Designing a nanobody against RutB

A phenylalanine in a surface loop, just past an arginine and a proline, marks this site on the target, the peroxyureidoacrylate/ureidoacrylate amidohydrolase RutB from Pseudomonadota.

Target sequence: MSETALILIDMQNDFLNKEGAYSRAGVTSENLAKLPGQLAPVVNKYRDTGSWIISTHFTLVPGKGGEPLISEHLKKLRPFLAKGDFVSGSFGHGLIDELGPSDVVIEKIAYSAFYMTRLEWVLEYLKIKDLVFGGIVTNGGVSSTVRDAHVRGYNCTVLSDGCAAFDNNVHQVSIQALESIARVVTCNNIISEMDK

Starting binder, a 120-residue nanobody: QVQLVESGGGLVQAGGSLRLSCAASGFLSKIIGMAWYRQAPGKQRELVAAIYTGGLIIYADFVKGRFTISRGNAKNTVYLQMNSLSVEDTAVYYCATLRLLPDDGVEQYWGQGTQVTVSS

Here is the predicted structure of the unmutated complex.
């Protein structure tokens, strides 16, 4: 009987909802759009077994006058990000309805959900050692978070069809790169494992 | 490659109007936005307005309702309607596009620019 948490990386309305920041800019992908349906069965299994569901939320911190504090790198990467996007408490910041609610919400400011967040404290408080990762994007927030979890001694499992990137080849390469530090399984396989 | 051709610049009296046009051609896959930038002599290039394929429109603070960005009937054309022009609007105006790359990065393409000169 191992303590386990499902970590949902950045499955937020601003990334995925048609009224969110990314959709308003036209930054969409069929790979990302299909992900909620693929993840929902895993989320339901965790909920039905009373296991922990932790969602991480990319957050733009409002500065003076509500202007977001955005790194130069992120501003170049996503020049459409503006006041009101990814703000804590907003619809856009929230977990998508298809996967909600999570048991714990972790706000993050960078790719890794461990970097300058409460995640490690929460995991240690709950005595959780086994982490199952899903969400977006495979090459970014997911990969960075899994590597930080590995360095910290957590047992990492990545859901190969529970993560997505804008490009499928980038996704596949990212999953392969994680195989040395994490177990890679499908959403169906993790559900089957939990049925024992 | 993406090619951008601006037109509509010229000389105009203060208080007047101009309409800039930008047509994009070439490899247009994954273009998610088109924008107007300007650069006055001795100054840094600055955003004027952007329009994204998802419908998002952004204006710089200095526009103050005087300019309107719009998309033409063909999605590869963008316009900048500039009203109530002042001498401070004198600059070379550049059209730019934003392409989404497979690694989630972005790539910008630039036009040659069109001169806008506002006389007092």
């Amino acid at each position: 009987m191992s303590e386990t948490a499902l970590i949902l990386i950045d499955m937020q309305n601003d990334f995925l909802n048609k009224e969110g920041a990314y959709s308003r800019a036209g930054v969409t992908s069929e790979n990302l759009a299909k992900l909620p349906g693929q993840l929902a069965p895993v989320v339901n299994k965790y909920r039905d077994t009373g296991s922990w569901i932790i969602s991480t939320h990319f957050t733009l911190v409002p500065g003076k006058g509500g202007e977001p504090l955005i790194s130069e790198h992120l501003k170049k990467l996503r020049p459409f990000l503006a006041k009101g996007d990814f703000v804590s408490g907003s619809f856009g910041h929230g977990l998508i309805d298809e996967l909600g609610p999570s048991d714990v919400v972790i706000e993050k400011i960078a790719y890794s959900a461990f970097y300058m967040t409460r995640l490690e404290w929460v995991l240690e408080y709950l005595k959780i050692k086994d982490l199952v990762f899903g969400g977006i994007v495979t090459n970014g927030g997911v990969s960075s978070t899994v590597r930080d979890a590995h360095v910290r001694g957590y047992n990492c499992t990545v859901l190969s069809d529970g993560c997505a990137a804008f490009d499928n080849n980038v996704h596949q390469v990212s999953i392969q790169a994680l195989e040395s530090i994490a177990r890679v399984v499908t959403c169906n396989n993790i559900i089957s494992e939990m049925d024992k | 490659q993406v090619q951008l051709v601006e037109s509509g610049g010229g000389l105009v009296q203060a208080g007047g109007s101009l309409r800039l046009s930008c047509a994009a051609s070439g490899f247009l896959s994954k273009i998610i936005g088109m924008a107007w930038y300007r650069q006055a002599p001795g100054k840094q290039r600055e955003l004027v307005a952007a329009i994204y394929t998802g419908g998002l429109i952004i204006y710089a603070d200095f526009v103050k309702g005087r300019f309107t960005i719009s998309r033409g009937n063909a999605k590869n054309t963008v316009y900048l309607q500039m009203n109530s022009l002042s001498v401070e609007d004198t600059a070379v105006y550049y059209c730019a596009t934003l392409r989404l790359l497979p690694d989630d990065g972005v790539e910008q393409y630039w036009g040659q620019g069109t001169q806008v000169t506002v006389s007092s």

All structures here, and all effects on binding, are computed rather than measured. Residues are numbered sequentially along each chain, without an antibody numbering scheme.

At the start, Tyr52, Leu56 and Ile58 in the binder's CDR2 loop gather around that phenylalanine, target Phe80. The binder's CDR3 loop reaches target Leu77, Arg78 and Pro79 and extends to target Phe166 and Asp167. Each candidate changes the binder, and is built from and compared with the best design so far.

1. Does changing Val106 to Asp weaken or strengthen predicted binding? Prediction: It weakens it greatly. Valine rests against target Leu77, whereas the aspartate candidate cannot be placed reliably on the target. A charge beside a leucine probably gives up water without gaining a partner.

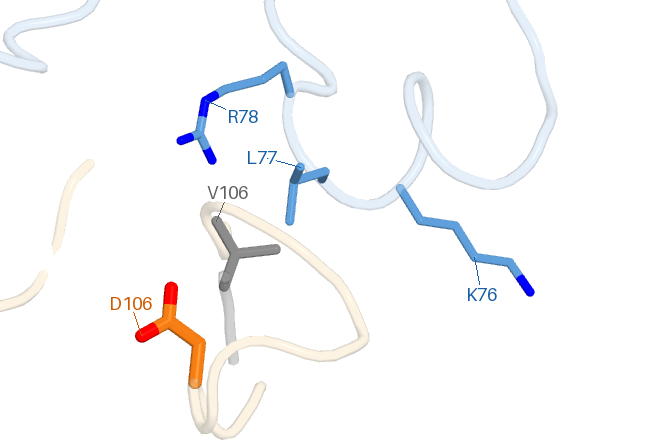
Val106 to Asp, overlaid on the earlier design's pose, with the old side chain gray, the new one orange and target Lys76, Leu77 and Arg78 blue. In every panel, a dashed line is a polar contact in that particular model; the text counts only contacts that most of the models share.

2. What do Leu101 to Gly, Pro102 to Ser and Val106 to Thr do to modelled affinity? Prediction: They lower it sharply. Beforehand, Pro102 touches target Asp167, Val106 touches target Leu77, and Leu101 has no consistent partner. Afterward, no dependable complex emerges. A floppier loop or a more polar position 106 could be responsible.

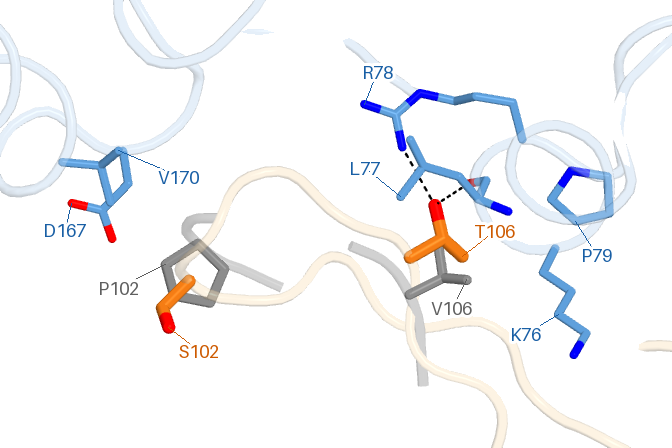
Val106 to Thr and Pro102 to Ser, with target Leu77, Pro79 and Asp167.

3. Would one expect the Val106 to Glu candidate to bind less well than the best design so far? Prediction: Yes, much weaker binding is expected. As with aspartate, the binder's placement becomes uncertain. Extra reach does not rescue the acid, which suggests that the surface at target Leu77 prefers a nonpolar neighbor.

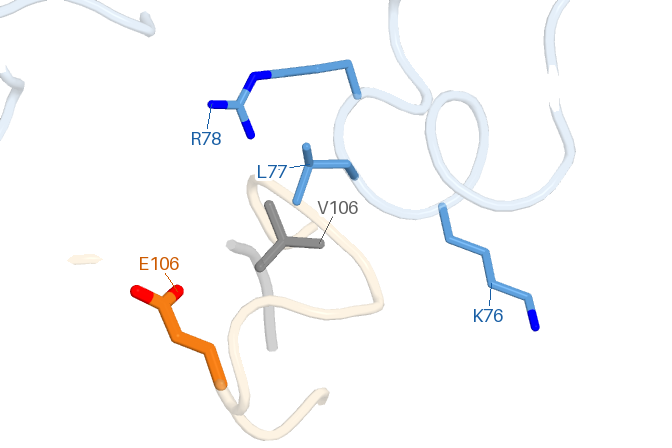
Val106 to Glu, overlaid on the earlier pose, with target Lys76, Leu77 and Arg78.

4. Say we change Ile32 to Val, Tyr52 to Asn and Gly54 to Ala. Gain, loss or no real change in predicted binding? Prediction: A large loss. Ile32 lies against target Val27, Tyr52 against target Ala25 and Phe80, and Gly54 skims target residues 23 to 26. Shrinking two packing side chains may be the cause, but the new arrangement is too uncertain to tell.

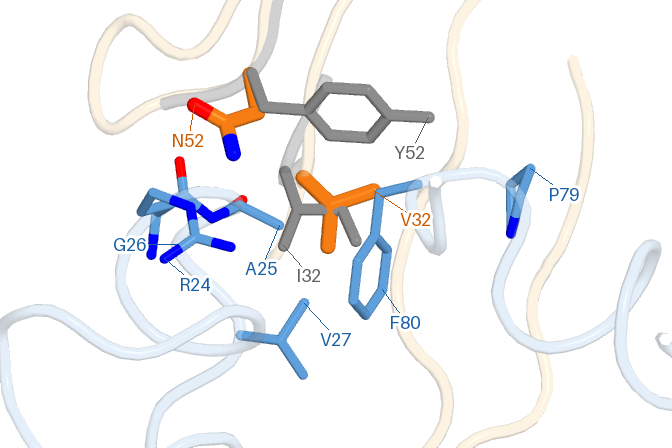
Tyr52 to Asn and Ile32 to Val, overlaid on the earlier pose, with target Ala25, Val27 and Phe80.

5. Good or bad for modelled binding: Tyr52 to Trp, Leu100 to Thr and Val106 to Ile? Prediction: Very bad. All three original residues make nonpolar contacts, Leu100 with target Val27 and Phe166, and the candidate finds no trustworthy fit. Added bulk at 52 and 106 cannot be separated from lost hydrocarbon at 100.

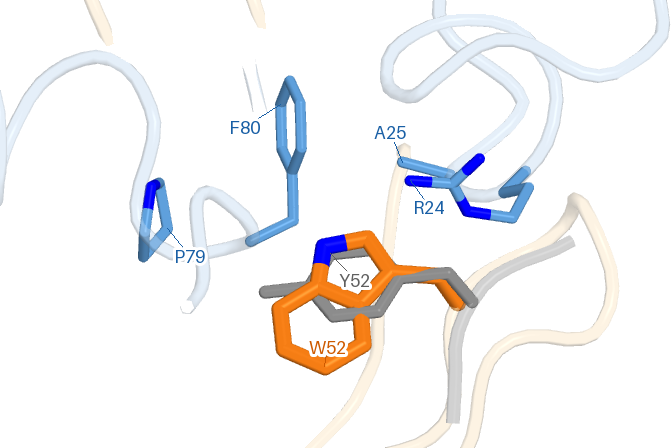
Tyr52 to Trp, with target Arg24, Ala25, Pro79 and Phe80.

6. Does Thr53 to Val weaken or strengthen predicted binding? Prediction: It weakens it. Threonine only grazes target Ala25 and Gly26, while valine settles against that glycine. The added contact does not explain the decline, and the starting design remains the best so far.

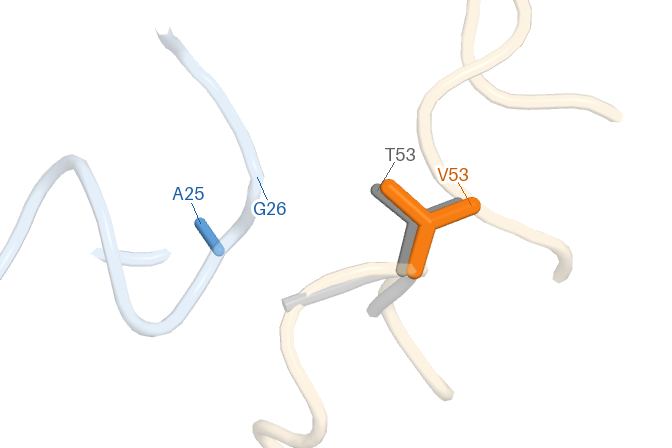
Thr53 to Val, with target Ala25 and Gly26.

7. What does Asp103 to Ser do to computed affinity? Prediction: It raises it, and the change is kept. Both residues merely brush target Asn139 and Val170, so the contacts offer no explanation. One possibility is that shedding a negative charge helps a loop that passes close to target Asp167.

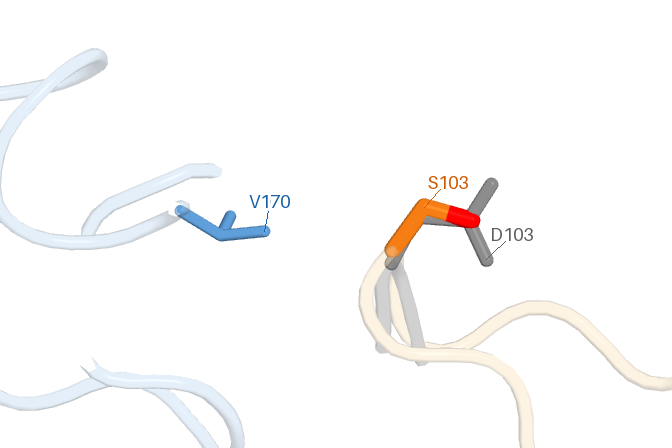
Asp103 to Ser, with target Val170.

8. Would one expect weaker binding from Ile58 to Lys, Leu98 to Tyr and Asp104 to Gly? Prediction: No, better binding is expected, and all three carry forward. Lys58 keeps the contact with target Phe80 and adds hydrogen bonds to the backbone of target Pro79 and Leu81. Lysine suits such a spot, with a hydrocarbon stem for the ring and an amine for carbonyls. Tyr98 rests on target Pro79 as leucine does. Gly104 keeps a backbone hydrogen bond to target Arg78 but gives up aspartate's contacts with target Asn139 and Phe166. Binder Tyr52 also gains a hydrogen bond to the backbone of target Phe80. No single change can claim the gain.

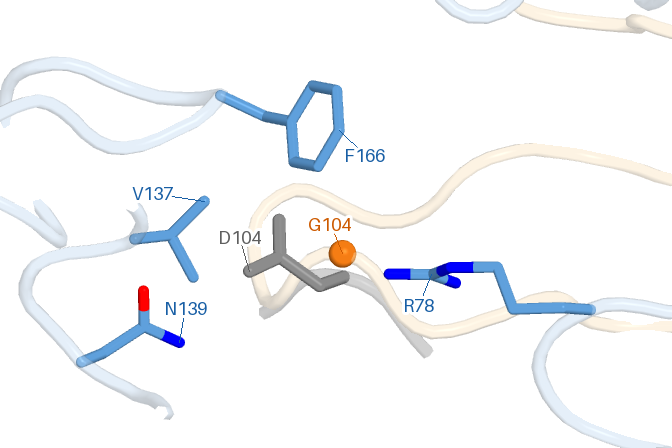
Asp104 to Gly, with target Arg78, Asn139 and Phe166.

9. Say we change Ser29 to Asp, Pro102 to Arg and Gly104 to Asp. Gain, loss or no real change in predicted binding? Prediction: No real change, so none is kept. Arg102 forms a salt bridge with target Asp167, Asp104 forms one with target Arg78, and position 29 stays unengaged. However, the binder loses the contacts of Ile32 with target Val27, Leu100 with target Phe166 and Ser103 with target Asn139. Gains and losses plausibly cancel.

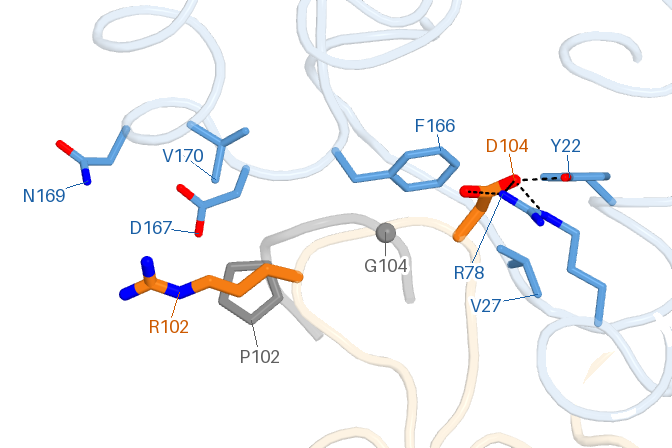
Gly104 to Asp and Pro102 to Arg, with target Tyr22, Arg78, Phe166 and Asp167.

10. Good or bad for modelled binding: Lys30 to Arg, Gly105 to Ser and Gln108 to Thr? Prediction: Good, and all three are kept. Ser105 hydrogen-bonds to target Arg78, which glycine scarcely reaches. Binder Val106 shifts its packing from target Leu77 to Phe80 and gains a backbone hydrogen bond with that leucine. Meanwhile, binder Gly104 releases target Arg78 and binder Ile32 eases off target Val27. Positions 30 and 108 have no lasting contact before or after, so serine is the likeliest contributor, though it is not tested alone.

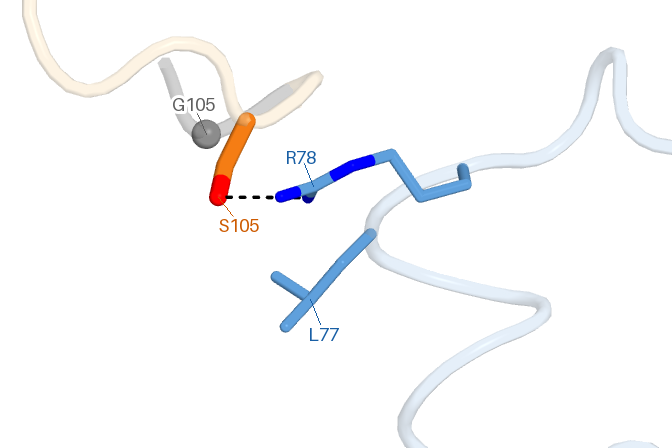
Gly105 to Ser, with target Leu77 and Arg78.

11. Do Ile32 to Arg, Thr53 to Gln and Gly54 to Asn weaken or strengthen predicted binding? Prediction: They weaken it greatly. The original residues make only glancing contact, as does Gln53. Arg32 and Asn54 add hydrogen bonds to the target backbone at Gly26 and Ser23. But binder Gly55 and Leu56 lose their backbone bonds to target Arg24, and Leu56 leaves target Phe80. The larger side chains seem to push CDR2 out of position.

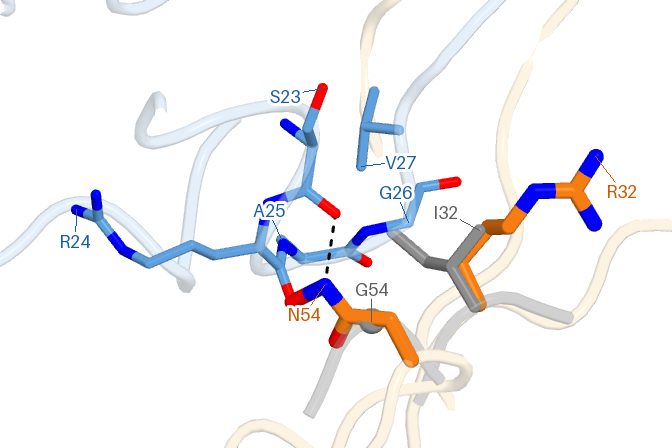
Gly54 to Asn and Ile32 to Arg, with target Ser23, Arg24 and Gly26.

12. What does Ser105 to Asp do to computed affinity? Prediction: Nothing meaningful, and serine stays. The hydrogen bond to target Arg78 becomes a salt bridge, and aspartate also leans on target Leu77. The cost of stripping water from the charges may offset their attraction.

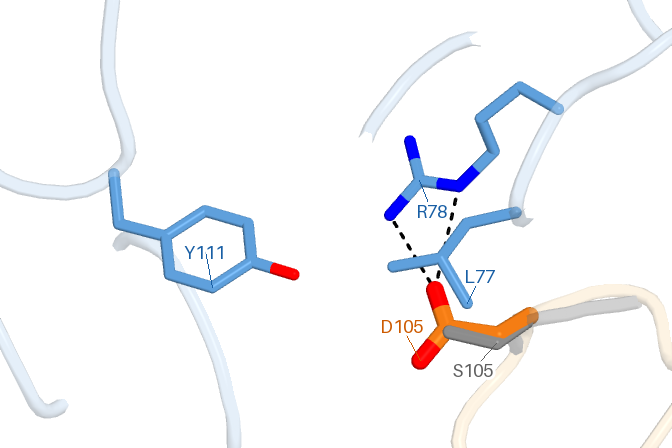
Ser105 to Asp, with target Leu77, Arg78 and Tyr111.

13. Would one expect the Tyr52 to Val candidate to bind less well than the best design so far? Prediction: Yes, far weaker binding is expected. Tyrosine contacts target Ala25 and Phe80 and hydrogen-bonds to the target backbone at Pro79 and Phe80. Valine retains only the alanine contact. The binder's backbone bonds to target Arg24 also vanish, along with its Leu56 contact on target Phe80, suggesting that tyrosine braces the whole loop.

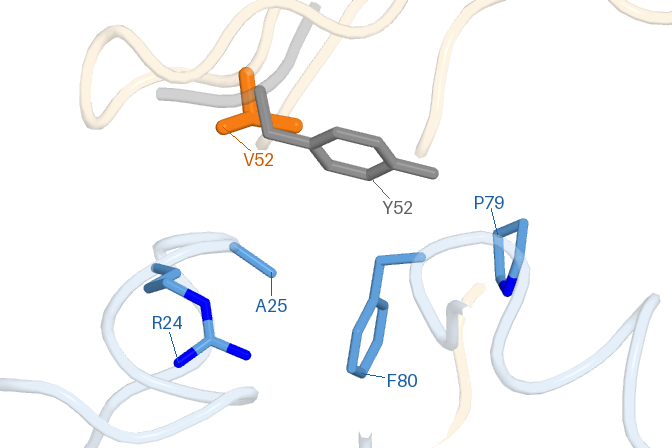
Tyr52 to Val, with target Arg24, Ala25, Pro79 and Phe80.

14. Say we change Val106 to Ser. Gain, loss or no real change in predicted binding? Prediction: A loss. Serine hydrogen-bonds to the backbone of target Leu77 but lacks valine's packing against target Pro79 and Phe80. Binder Tyr52 loses its bond to target Pro79, and target Arg78 switches from binder Ser105 to Gly104. As the acidic replacements also suggest, this position appears to need nonpolar surface.

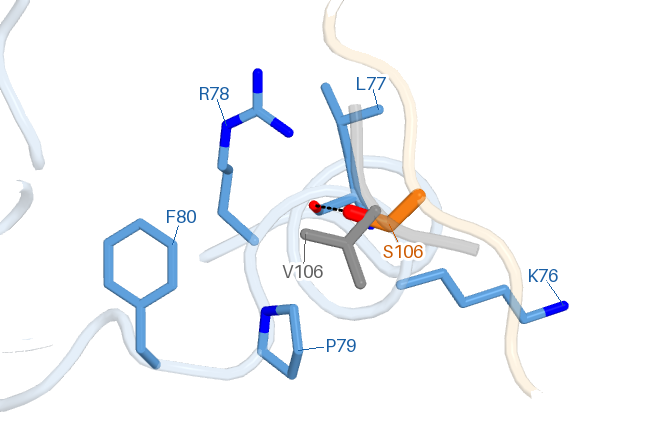
Val106 to Ser, with target Leu77, Arg78, Pro79 and Phe80.

15. Good or bad for modelled binding: Leu56 to Ile? Prediction: Bad. Isoleucine still meets target Arg24 and Ala25, but loses both the backbone hydrogen bond to that arginine and the contact with target Phe80. The two side chains are isomers, so branching closer to the backbone probably spoils the fit.

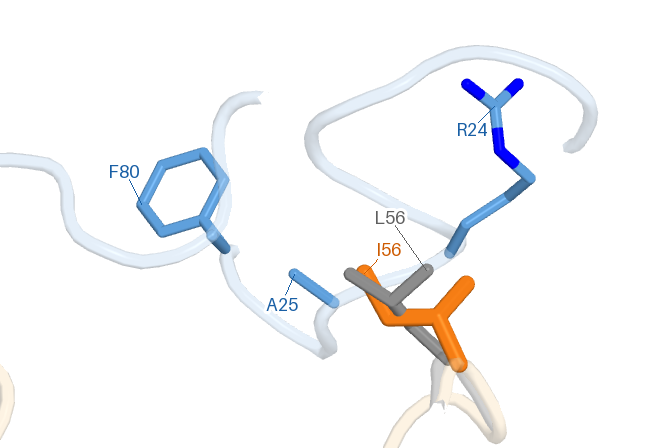
Leu56 to Ile, with target Arg24, Ala25 and Phe80.

16. Do Ile32 to Leu, Tyr52 to Val and Pro102 to Tyr weaken or strengthen predicted binding? Prediction: They weaken it severely. There is no credible complex from which to read new contacts. Valine at 52 is very damaging alone and may suffice here, so little is learned about position 32 near target Val27 or position 102 beside target Asp167.

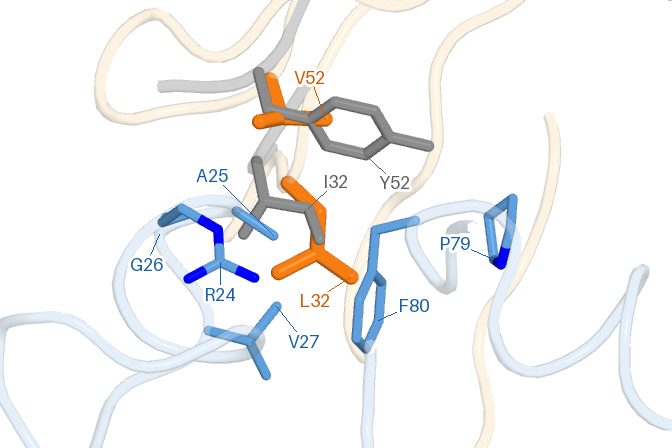
Tyr52 to Val and Ile32 to Leu, overlaid on the earlier pose, with target Ala25, Val27 and Phe80.

17. What do Ile32 to Leu, Leu100 to Tyr and Val106 to Phe do to computed affinity? Prediction: They lower it steeply. Leu32 and Phe106 both reach target Val27, and Phe106 still covers target Pro79 and Phe80. Yet position 106 loses its backbone bond to target Leu77, Tyr100 abandons leucine's contacts with target Val27 and Phe166, and binder Ser105 releases target Arg78. The two rings may crowd CDR3, though neither is tested alone.

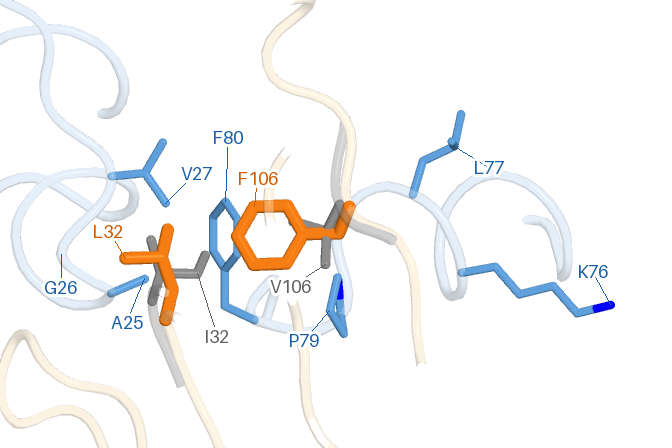
Val106 to Phe and Ile32 to Leu, with target Val27, Leu77, Pro79 and Phe80.

18. Would one expect weaker binding from Tyr52 to Leu, Tyr98 to Phe and Gly104 to Ile? Prediction: Yes, a large drop is expected. The candidate has no well-defined position on the target. Leucine lacks the ring and hydroxyl that Tyr52 offers target Pro79 and Phe80, which is a plausible cause. Losing the hydroxyl at 98 or adding bulk at 104, near target Arg78 and Phe166, may also matter.

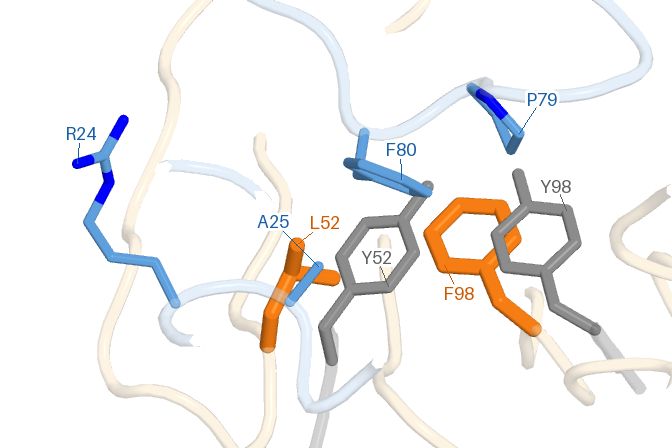
Tyr52 to Leu and Tyr98 to Phe, with target Ala25, Pro79 and Phe80.

The best design overall is candidate 10, predicted to bind far better than the start, with a confidently modelled interface. It carries Lys30 to Arg, Ile58 to Lys, Leu98 to Tyr, Asp103 to Ser, Asp104 to Gly, Gly105 to Ser and Gln108 to Thr.

Final sequence: QVQLVESGGGLVQAGGSLRLSCAASGFLSRIIGMAWYRQAPGKQRELVAAIYTGGLIKYADFVKGRFTISRGNAKNTVYLQMNSLSVEDTAVYYCATYRLLPSGSVETYWGQGTQVTVSS

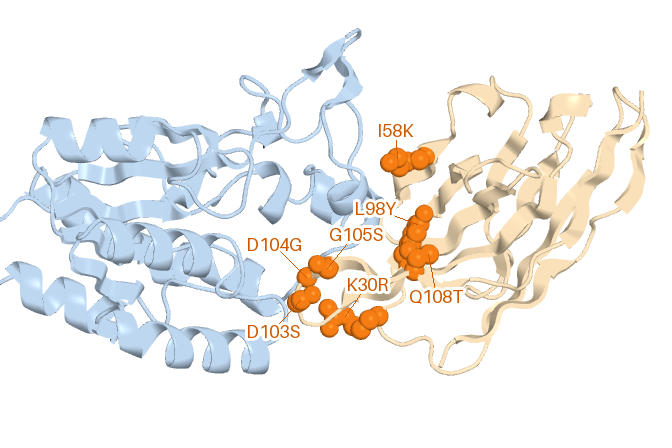
The whole final complex, with the target pale blue, the binder pale orange and side chains that differ from the start as orange spheres.

The predictions favor a binder that surrounds target Phe80 and hydrogen-bonds to the nearby backbone. In CDR2, that means tyrosine at 52 and leucine at 56, with Gly55 and Leu56 bonded to the backbone of target Arg24. Lysine at 58 offers both packing and hydrogen bonds, although its support comes from a combined change.

In CDR3, they favor valine at 106 against target Pro79 and Phe80, and serine over aspartate at 103. Either serine or aspartate at 105 can engage target Arg78. Less direct evidence supports leucine at 100 against target Val27 and Phe166, and tyrosine at 98 on target Pro79.

They disfavor polar and especially acidic side chains at binder position 106, replacing Tyr52, isoleucine at 56, valine at 53, and enlarging positions 32, 53 and 54 together. Added salt bridges bring no clear predicted gain in these candidates, and new contacts appear to be a poor trade when they cost the backbone bonds to target Arg24 or Leu77.